# Designing a minibinder against glycine cleavage system protein H

Target, protein H from Rhodospirillales: MVNTFDFPADRFYDAGRHMWFKEEAPGLFRVGITGLGAKTVGDLVAFMPKRVGGRAEAGRSIATVESGKWVGAVRVPFSGEVVEANEAPIDRPELINQDPFGQGWMVAILADDPDATRALLASGLAECGGP

Starting binder, 90 residues: SDEEERRLRQAFRDALRQAVNLDVEVEDVEGRIALVVEAFRRAAGRRLTPAAADRLAELILEAVERVEPNPFGGFPGFDAVLAAVEEALQ

Predicted structure:
Amino acid sequence: MVNTFDFPADRFYDAGRHMWFKEEAPGLFRVGITGLGAKTVGDLVAFMPKRVGGRAEAGRSIATVESGKWVGAVRVPFSGEVVEANEAPIDRPELINQDPFGQGWMVAILADDPDATRALLASGLAECGGP
Amino acid sequence: SDEEERRLRQAFRDALRQAVNLDVEVEDVEGRIALVVEAFRRAAGRRLTPAAADRLAELILEAVERVEPNPFGGFPGFDAVLAAVEEALQ
Repeated sequence: MVNTFDFPADRFYDAGRHMWFKEEAPGLFRVGITGLGAKTVGDLVAFMPKRVGGRAEAGRSIATVESGKWVGAVRVPFSGEVVEANEAPIDRPELINQDPFGQGWMVAILADDPDATRALLASGLAECGGP
Repeated sequence: SDEEERRLRQAFRDALRQAVNLDVEVEDVEGRIALVVEAFRRAAGRRLTPAAADRLAELILEAVERVEPNPFGGFPGFDAVLAAVEEALQ
């Protein structure tokens, strides 16, 4: 059971995208969706992250998620290289719904410009309300 | 027949994932619909007549119009596309 108001203090958030970003080493950001994001997408039946070595490009998708009602994309506000992708939700997409801040993480991205990325994410407003 | 249905379901799921992975700058709903119809054509072969393909595209467009706005964007999910396929083939 996910508490949609639980926002761990150890990471950055983009409220408009329902995403979190945790810097685990200089320039290395682990990303996922928040509890509110998990509730918004509903019960997931599929999760397809970008593969390791792929590019994350600002405003573009790093993962596809699917419910029975619709298919959507998780988009990031900064560019970098995908250096890790969580394979567990590929087999068990419900992990994203059950533990969005932990086992439901999606990819880790080595940012092209860590200082610019950190500044963008610290504003908390990378892109509110947009598609 | 059951094997063929399973193959068709997988082709649609794959096409849907590809359609959503299109770039944000590519907001071409017609292009996304075309990718789905083509994936079905490849899986279904001659069973997808030109009239059925046109009808399928229409039904998917109608389904796109019913997708509720959300931060993740969206394209009609598998159930909605499958319903459109079933209707288009009747």

The site is a face of the target with hydrophobic M48 and V71, flanked by acidic E66 and basic R60 and R75. The binder lays helix 1 across it and brings the following acidic loop up to target R60. Farther along the binder, F72 sits in a pocket that includes target H18, T40, V41 and W70, while the neighbouring backbone hydrogen bonds to target K69, V71 and A73.

All structures and changes in binding here come from computation, not experiment. Each design is compared with the template, meaning the best design so far. Edits are always in the binder, and target residues are labelled as such.

## The binder's middle helices

The first design makes A34→E in helix 2, where the alanine has no lasting contact with the target. The modelled interaction is essentially unchanged. The glutamate finds no partner either, which probably explains the indifference, and the template stays.

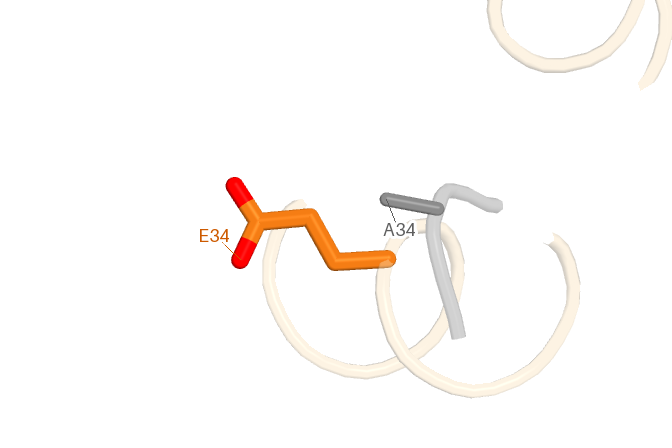
A34→E, with no target residue near enough to draw; close-ups show old side chains in gray, new ones in orange and target residues in blue. Here and below, any dashes link polar atoms that lie close in one sampled model; the text follows the consensus of the predictions, so the two can differ.

D54→E lengthens an acid in helix 3 that is also out of contact. Again the modelled interaction holds about level. E54 still does not engage the target, and although binder N21 loses a hydrogen bond to target S61, that seems to cost little. The edit is not kept.

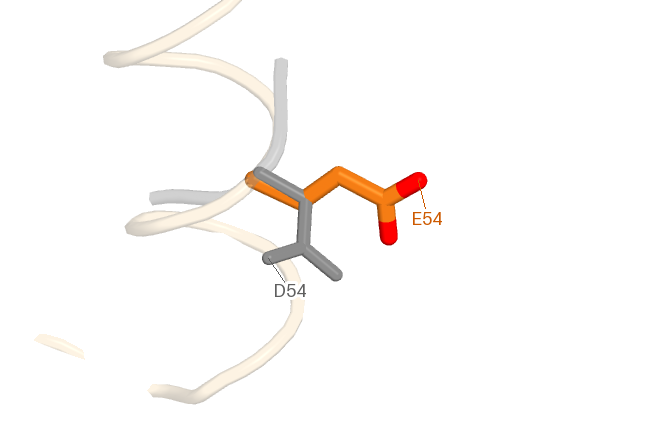
D54→E, with no target residue within drawing range.

## The loops and the basic patch at target R60 and R75

Next come D23→Y, E25→Y and F75→Q. Both acids form salt bridges with target R60, and the backbone of F75 bonds to target V71. The modelled interaction gets much weaker, and no reliable pose emerges. Removing both partners of that arginine is a plausible cause, though the glutamine may contribute.

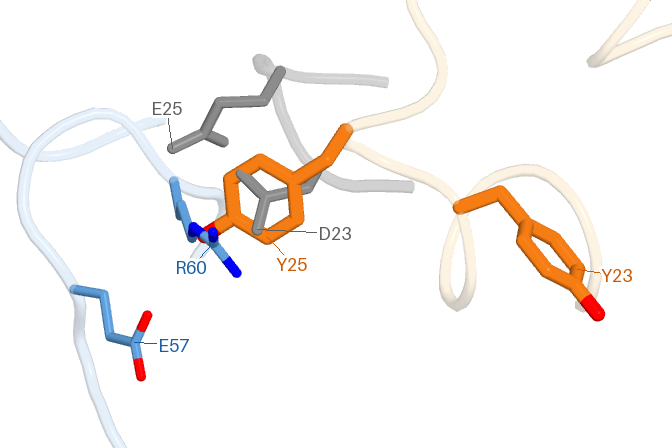
E25→Y and D23→Y, overlaid on the template's pose beside target E57 and R60.

Another design combines V24→D, E25→Y and P71→H. In the template, V24 rests against target R75, E25 pairs with target R60, and P71 lies on target G16, R17 and H18. This weakens the modelled interaction. The binder's placement becomes uncertain, so there are no new contacts to interpret and the three edits cannot be separated.

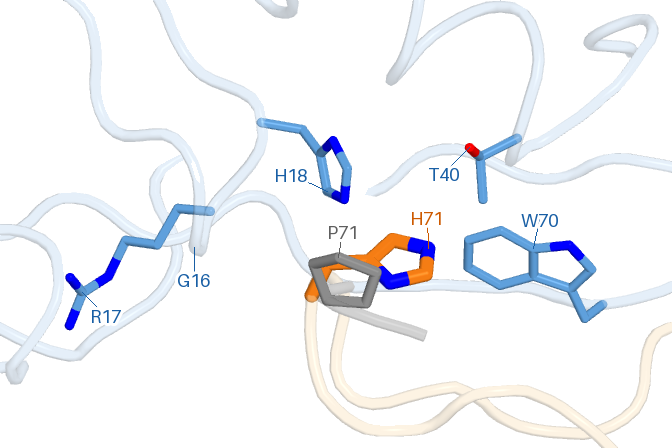
P71→H among target G16, R17, H18, T40 and W70.

V20→S and G77→R alter a valine that sits on target V71 and G72 and a glycine whose backbone bonds to target K69. The result is a far weaker modelled interaction, again without a trustworthy pose. Serine offers less hydrophobic surface, and arginine may crowd the close approach of the backbones. Either could be responsible.

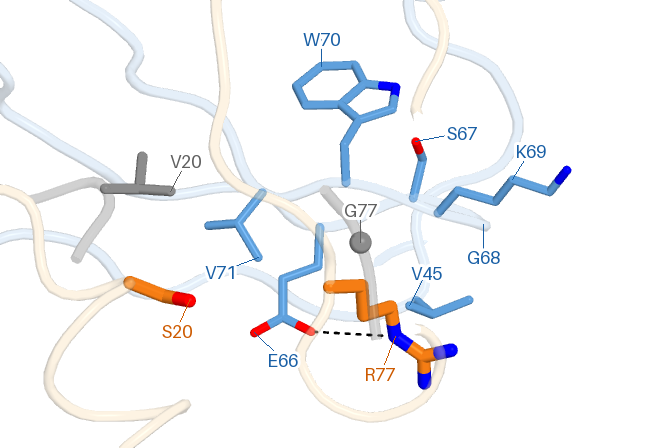
G77→R and V20→S, with target V45 and the stretch from E66 to V71.

R32→S replaces a helix 2 arginine that lies close to target R75, another positive charge. The modelled interaction gets much stronger, and this design becomes the template. Serine makes no lasting contact, so the likely benefit is relief from repulsion. The pose also shifts: binder F12 reaches target V71, and R13 and L16 settle on target M48, while R13 gives up its salt bridge to target E66.

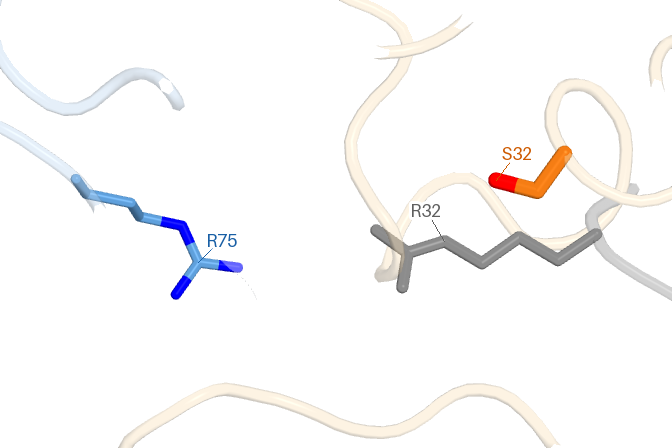
R32→S next to target R75.

In the new pose, D23 forms a salt bridge with target K50, and D23→A tests that position alone. The modelled interaction weakens sharply. Alanine holds no contact, the pose moves again, and binder F12 and L16 lose their contacts with target V71 and M48, respectively. The charge pair probably helps hold helix 1 in place.

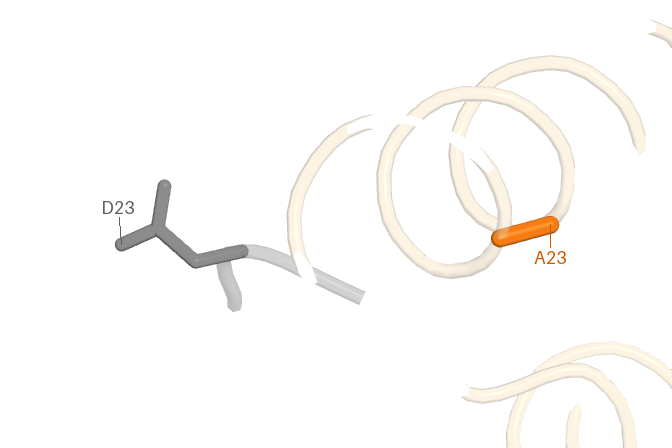
D23→A, with the old binder overlaid on the new pose and no target residue close enough to show.

R13→L, E25→H and P71→N are tried together. R13 lies on target M48 and P71 on target T40, while E25 leans on target R60, hydrogen bonds to target S61 and pairs with target R75. The modelled interaction comes out weaker. L13 only grazes the surface, H25 bonds to target R60, and N71 bonds to target G16 and R75. These new hydrogen bonds may not make up for the glutamate's lost interactions.

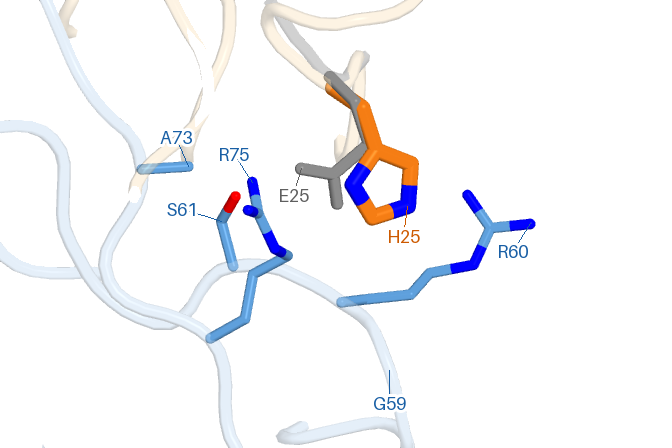
E25→H with target G59, R60, S61, A73 and R75.

E25→Q removes the charge from that same glutamate, alongside G73→Q at a glycine that skims target W70, V71 and R75. A much weaker modelled interaction follows. Q25 keeps the hydrogen bonds to target S61 but has no salt bridge, and Q73 makes only glancing contact. This suggests that the charge matters, although replacing a glycine could also strain the loop.

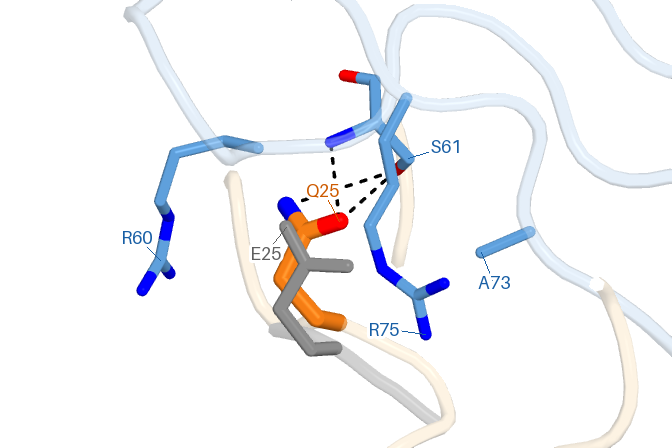
E25→Q beside target R60, S61, A73 and R75.

The pair E25→L and F75→W changes the glutamate at target R60, S61 and R75 and the phenylalanine whose backbone bonds to target V71. The modelled interaction is far weaker. W75 preserves that backbone bond, but L25 touches only target A73, and binder E27 also loses its salt bridge with target R75. Leucine probably suits this polar patch poorly, though the bulkier ring may share the blame.

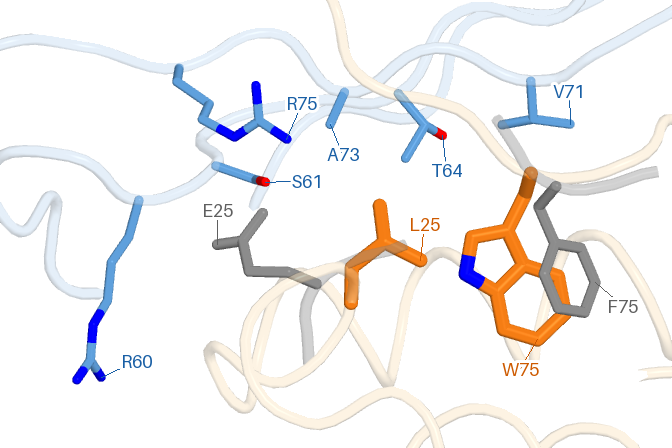
E25→L and F75→W, with target R60, S61, T64, V71, A73 and R75.

## The segment around binder F72

P71→E and E86→R replace a proline resting on target T40 and a helix 4 glutamate with no lasting contact. The modelled interaction strengthens, and both edits enter the template. E71 lies against target H18, binder N70 takes up contact with target T40, and binder R13 regains its salt bridge to target E66. R86 remains out of contact, making a resettled loop the more obvious explanation, but neither edit is tested alone.

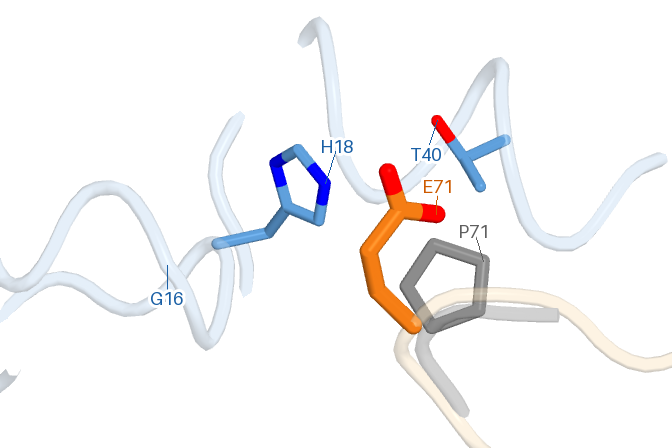
P71→E near target G16, H18 and T40.

E68→D shortens a loop residue that only brushes target W70. The modelled interaction gets much weaker. D68 has no lasting contact, and binder R13, V26 and N70 lose packing on target M48, A73 and T40, respectively. The glutamate's own faint contact does not explain so large an effect; the shorter acid may alter the loop's shape.

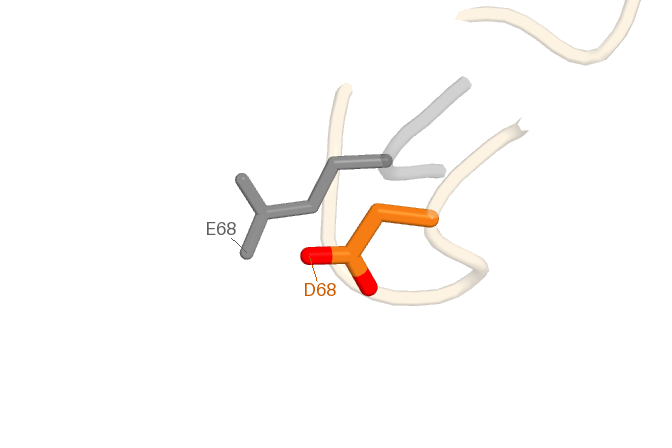
E68→D, with no target residue near enough to appear.

The next design carries E25→G, F75→Y and G77→A. E25 now pairs with both target R60 and R75 and bonds to target S61, F75 both bonds to and rests on target V71, and G77 bonds to target K69. The modelled interaction weakens. Y75 keeps the old contacts, G25 makes almost none, and A77 presses against target K69 and W70 without the backbone bond. The losses at either 25 or 77 could account for it.

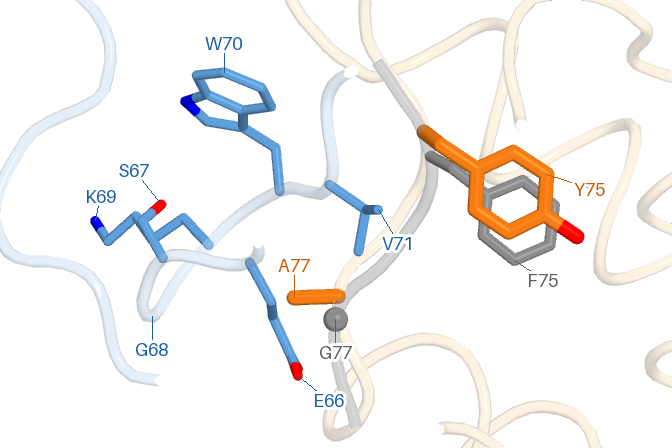
G77→A and F75→Y along target residues E66 to V71.

V20→H, E68→D and G73→L come as a set. V20 now nestles among target K50, S61, I62 and A63, E68 grazes target W70, and the backbone of G73 bonds to that same tryptophan. The modelled interaction falls steeply, leaving no dependable pose. Since E68→D is damaging by itself, this says little about the other two edits.

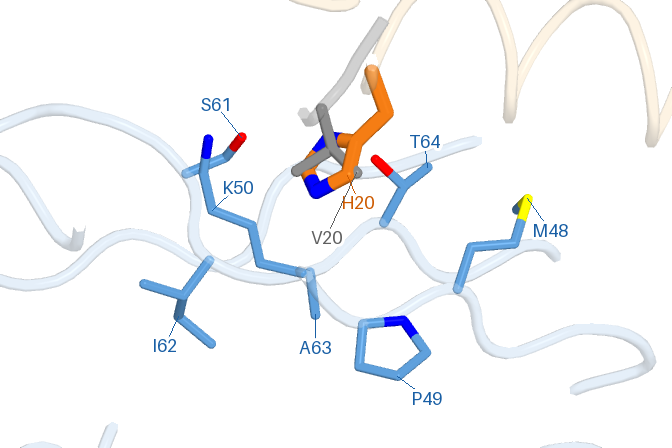
V20→H with target M48, P49, K50 and S61 to T64.

R9→Y, F12→L and F78→Q change an arginine at the fringe of target E66, a ring lying on target V71, and a residue whose backbone bonds to target E66. The modelled interaction ends up much weaker. Y9 and L12 hold no contacts, Q78 loses the backbone bond, and binder R13 leaves target V45, A46 and M48. Helix 1 seems less well seated, perhaps because the two phenylalanines help support it.

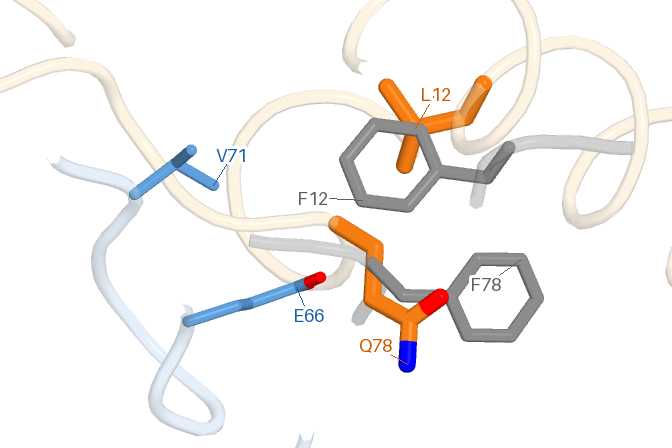
F78→Q and F12→L near target E66 and V71.

E58→R, N70→G and F72→Y go in together. E58 is out of contact, N70 touches target T40 and W70, and F72 fills the pocket of target H18, I33, G37, T40, V41 and W70. This gives a weaker modelled interaction. Neither R58 nor G70 engages the target. Y72 keeps its backbone bond to target A73 but loses target H18, I33, G37 and T40. The hydroxyl may fit the pocket badly, or the glycine may loosen the loop.

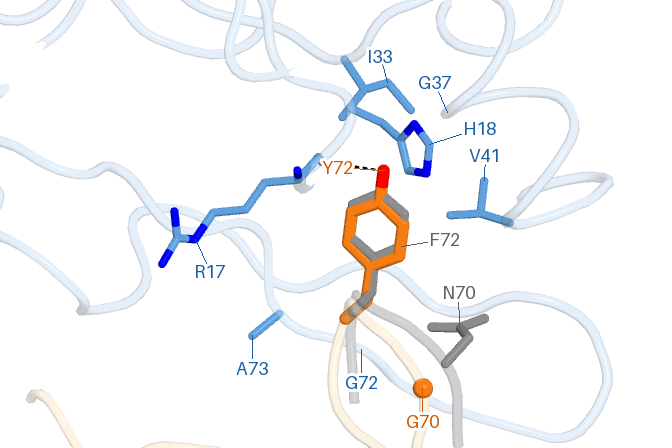
F72→Y and N70→G, with target R17, H18, I33, G37, V41, G72 and A73.

## Helix 1 and the surface around target M48

R17→V replaces an arginine that lies against target M48. The modelled interaction stays about the same, and the template is unchanged. Valine touches the same methionine, suggesting that this position contributes nonpolar contact and has little need of a charge.

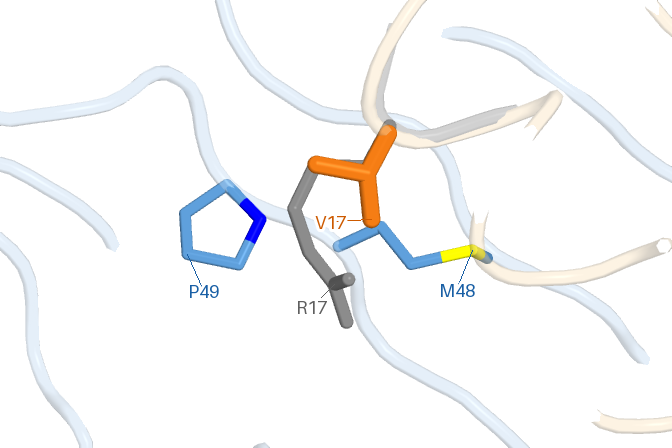
R17→V beside target M48 and P49.

F12→Q, N21→W and E25→Q alter the ring on target V71, an asparagine bonded to the backbone of target R51, and the glutamate between target R60 and R75. The modelled interaction becomes far weaker, and the binder has no well-defined pose. The edits remove an aromatic ring and a charge while adding bulk at a polar contact, and any of these could be the cause.

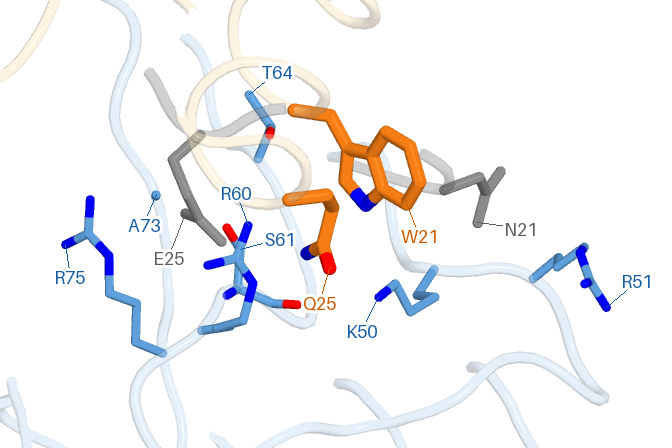
E25→Q and N21→W, overlaid on the template's pose with target K50, R51, R60, S61, T64, A73 and R75.

R13→V, L16→H and V20→I all lie along helix 1. R13 bonds to target V45, rests on target A46 and M48, and pairs with target E66. L16 covers target M48, T64 and V71, and V20 sits among target K50, S61, I62 and A63. The modelled interaction gets stronger, and all three edits are kept.

V13 lies on target M48, H16 spans target M48 and V71, and I20 packs where valine did. Binder R9 takes over the bonds to target V45 and E66. That handover may make R13 dispensable while isoleucine fills its niche more fully, but no single edit can be credited.

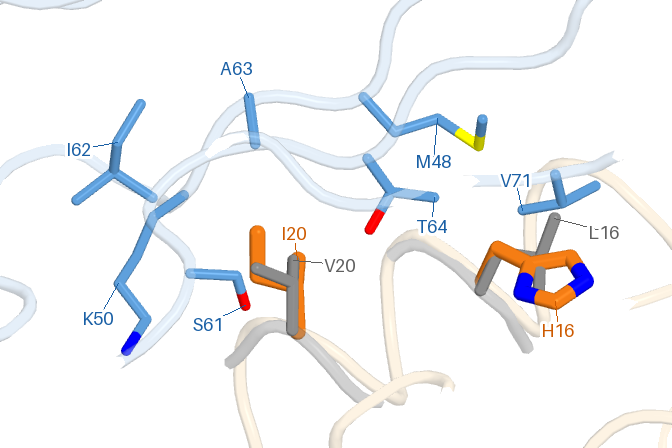
V20→I and L16→H, with target M48, K50, S61 to T64 and V71.

## What the target wants

The best design overall carries R13→V, L16→H, V20→I, R32→S, P71→E and E86→R. Its modelled interaction is much stronger than that of the starting binder, and its interface is confidently predicted.

Final binder: SDEEERRLRQAFVDAHRQAINLDVEVEDVEGSIALVVEAFRRAAGRRLTPAAADRLAELILEAVERVEPNEFGGFPGFDAVLAAVREALQ

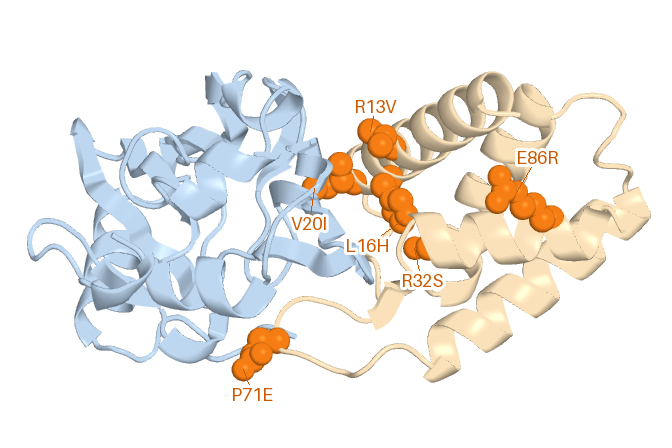
The final complex, with the target in pale blue, the binder in pale orange and the changed side chains as orange spheres.

The predictions favor acids facing the target's basic rim: binder D23 at target K50, E25 at target R60 and S61, and E27 at target R75. D23 has direct support from a single edit. Every design that replaces E25 has a weaker modelled interaction, though each includes other edits. A positive charge at binder position 32, near target R75, is best avoided.

Along helix 1, the predictions favor side chains that pack over target M48 and V71, as F12, V13, H16 and R17 do, with valine also tolerated at 17. Position 20 appears to suit a branched hydrophobic residue, and an arginine at 9 or 13 can pair with target E66.

In the binder's other contact loop, the favored arrangement keeps F72 in the pocket, E71 against target H18, and the backbone at 72, 75 and 77 bonded to target A73, V71 and K69. Glutamate is preferred to aspartate at 68. Keeping the glycines at 73 and 77 looks prudent, although they are only tested in combinations. The edits at 34 and 54, away from the interface, make little predicted difference.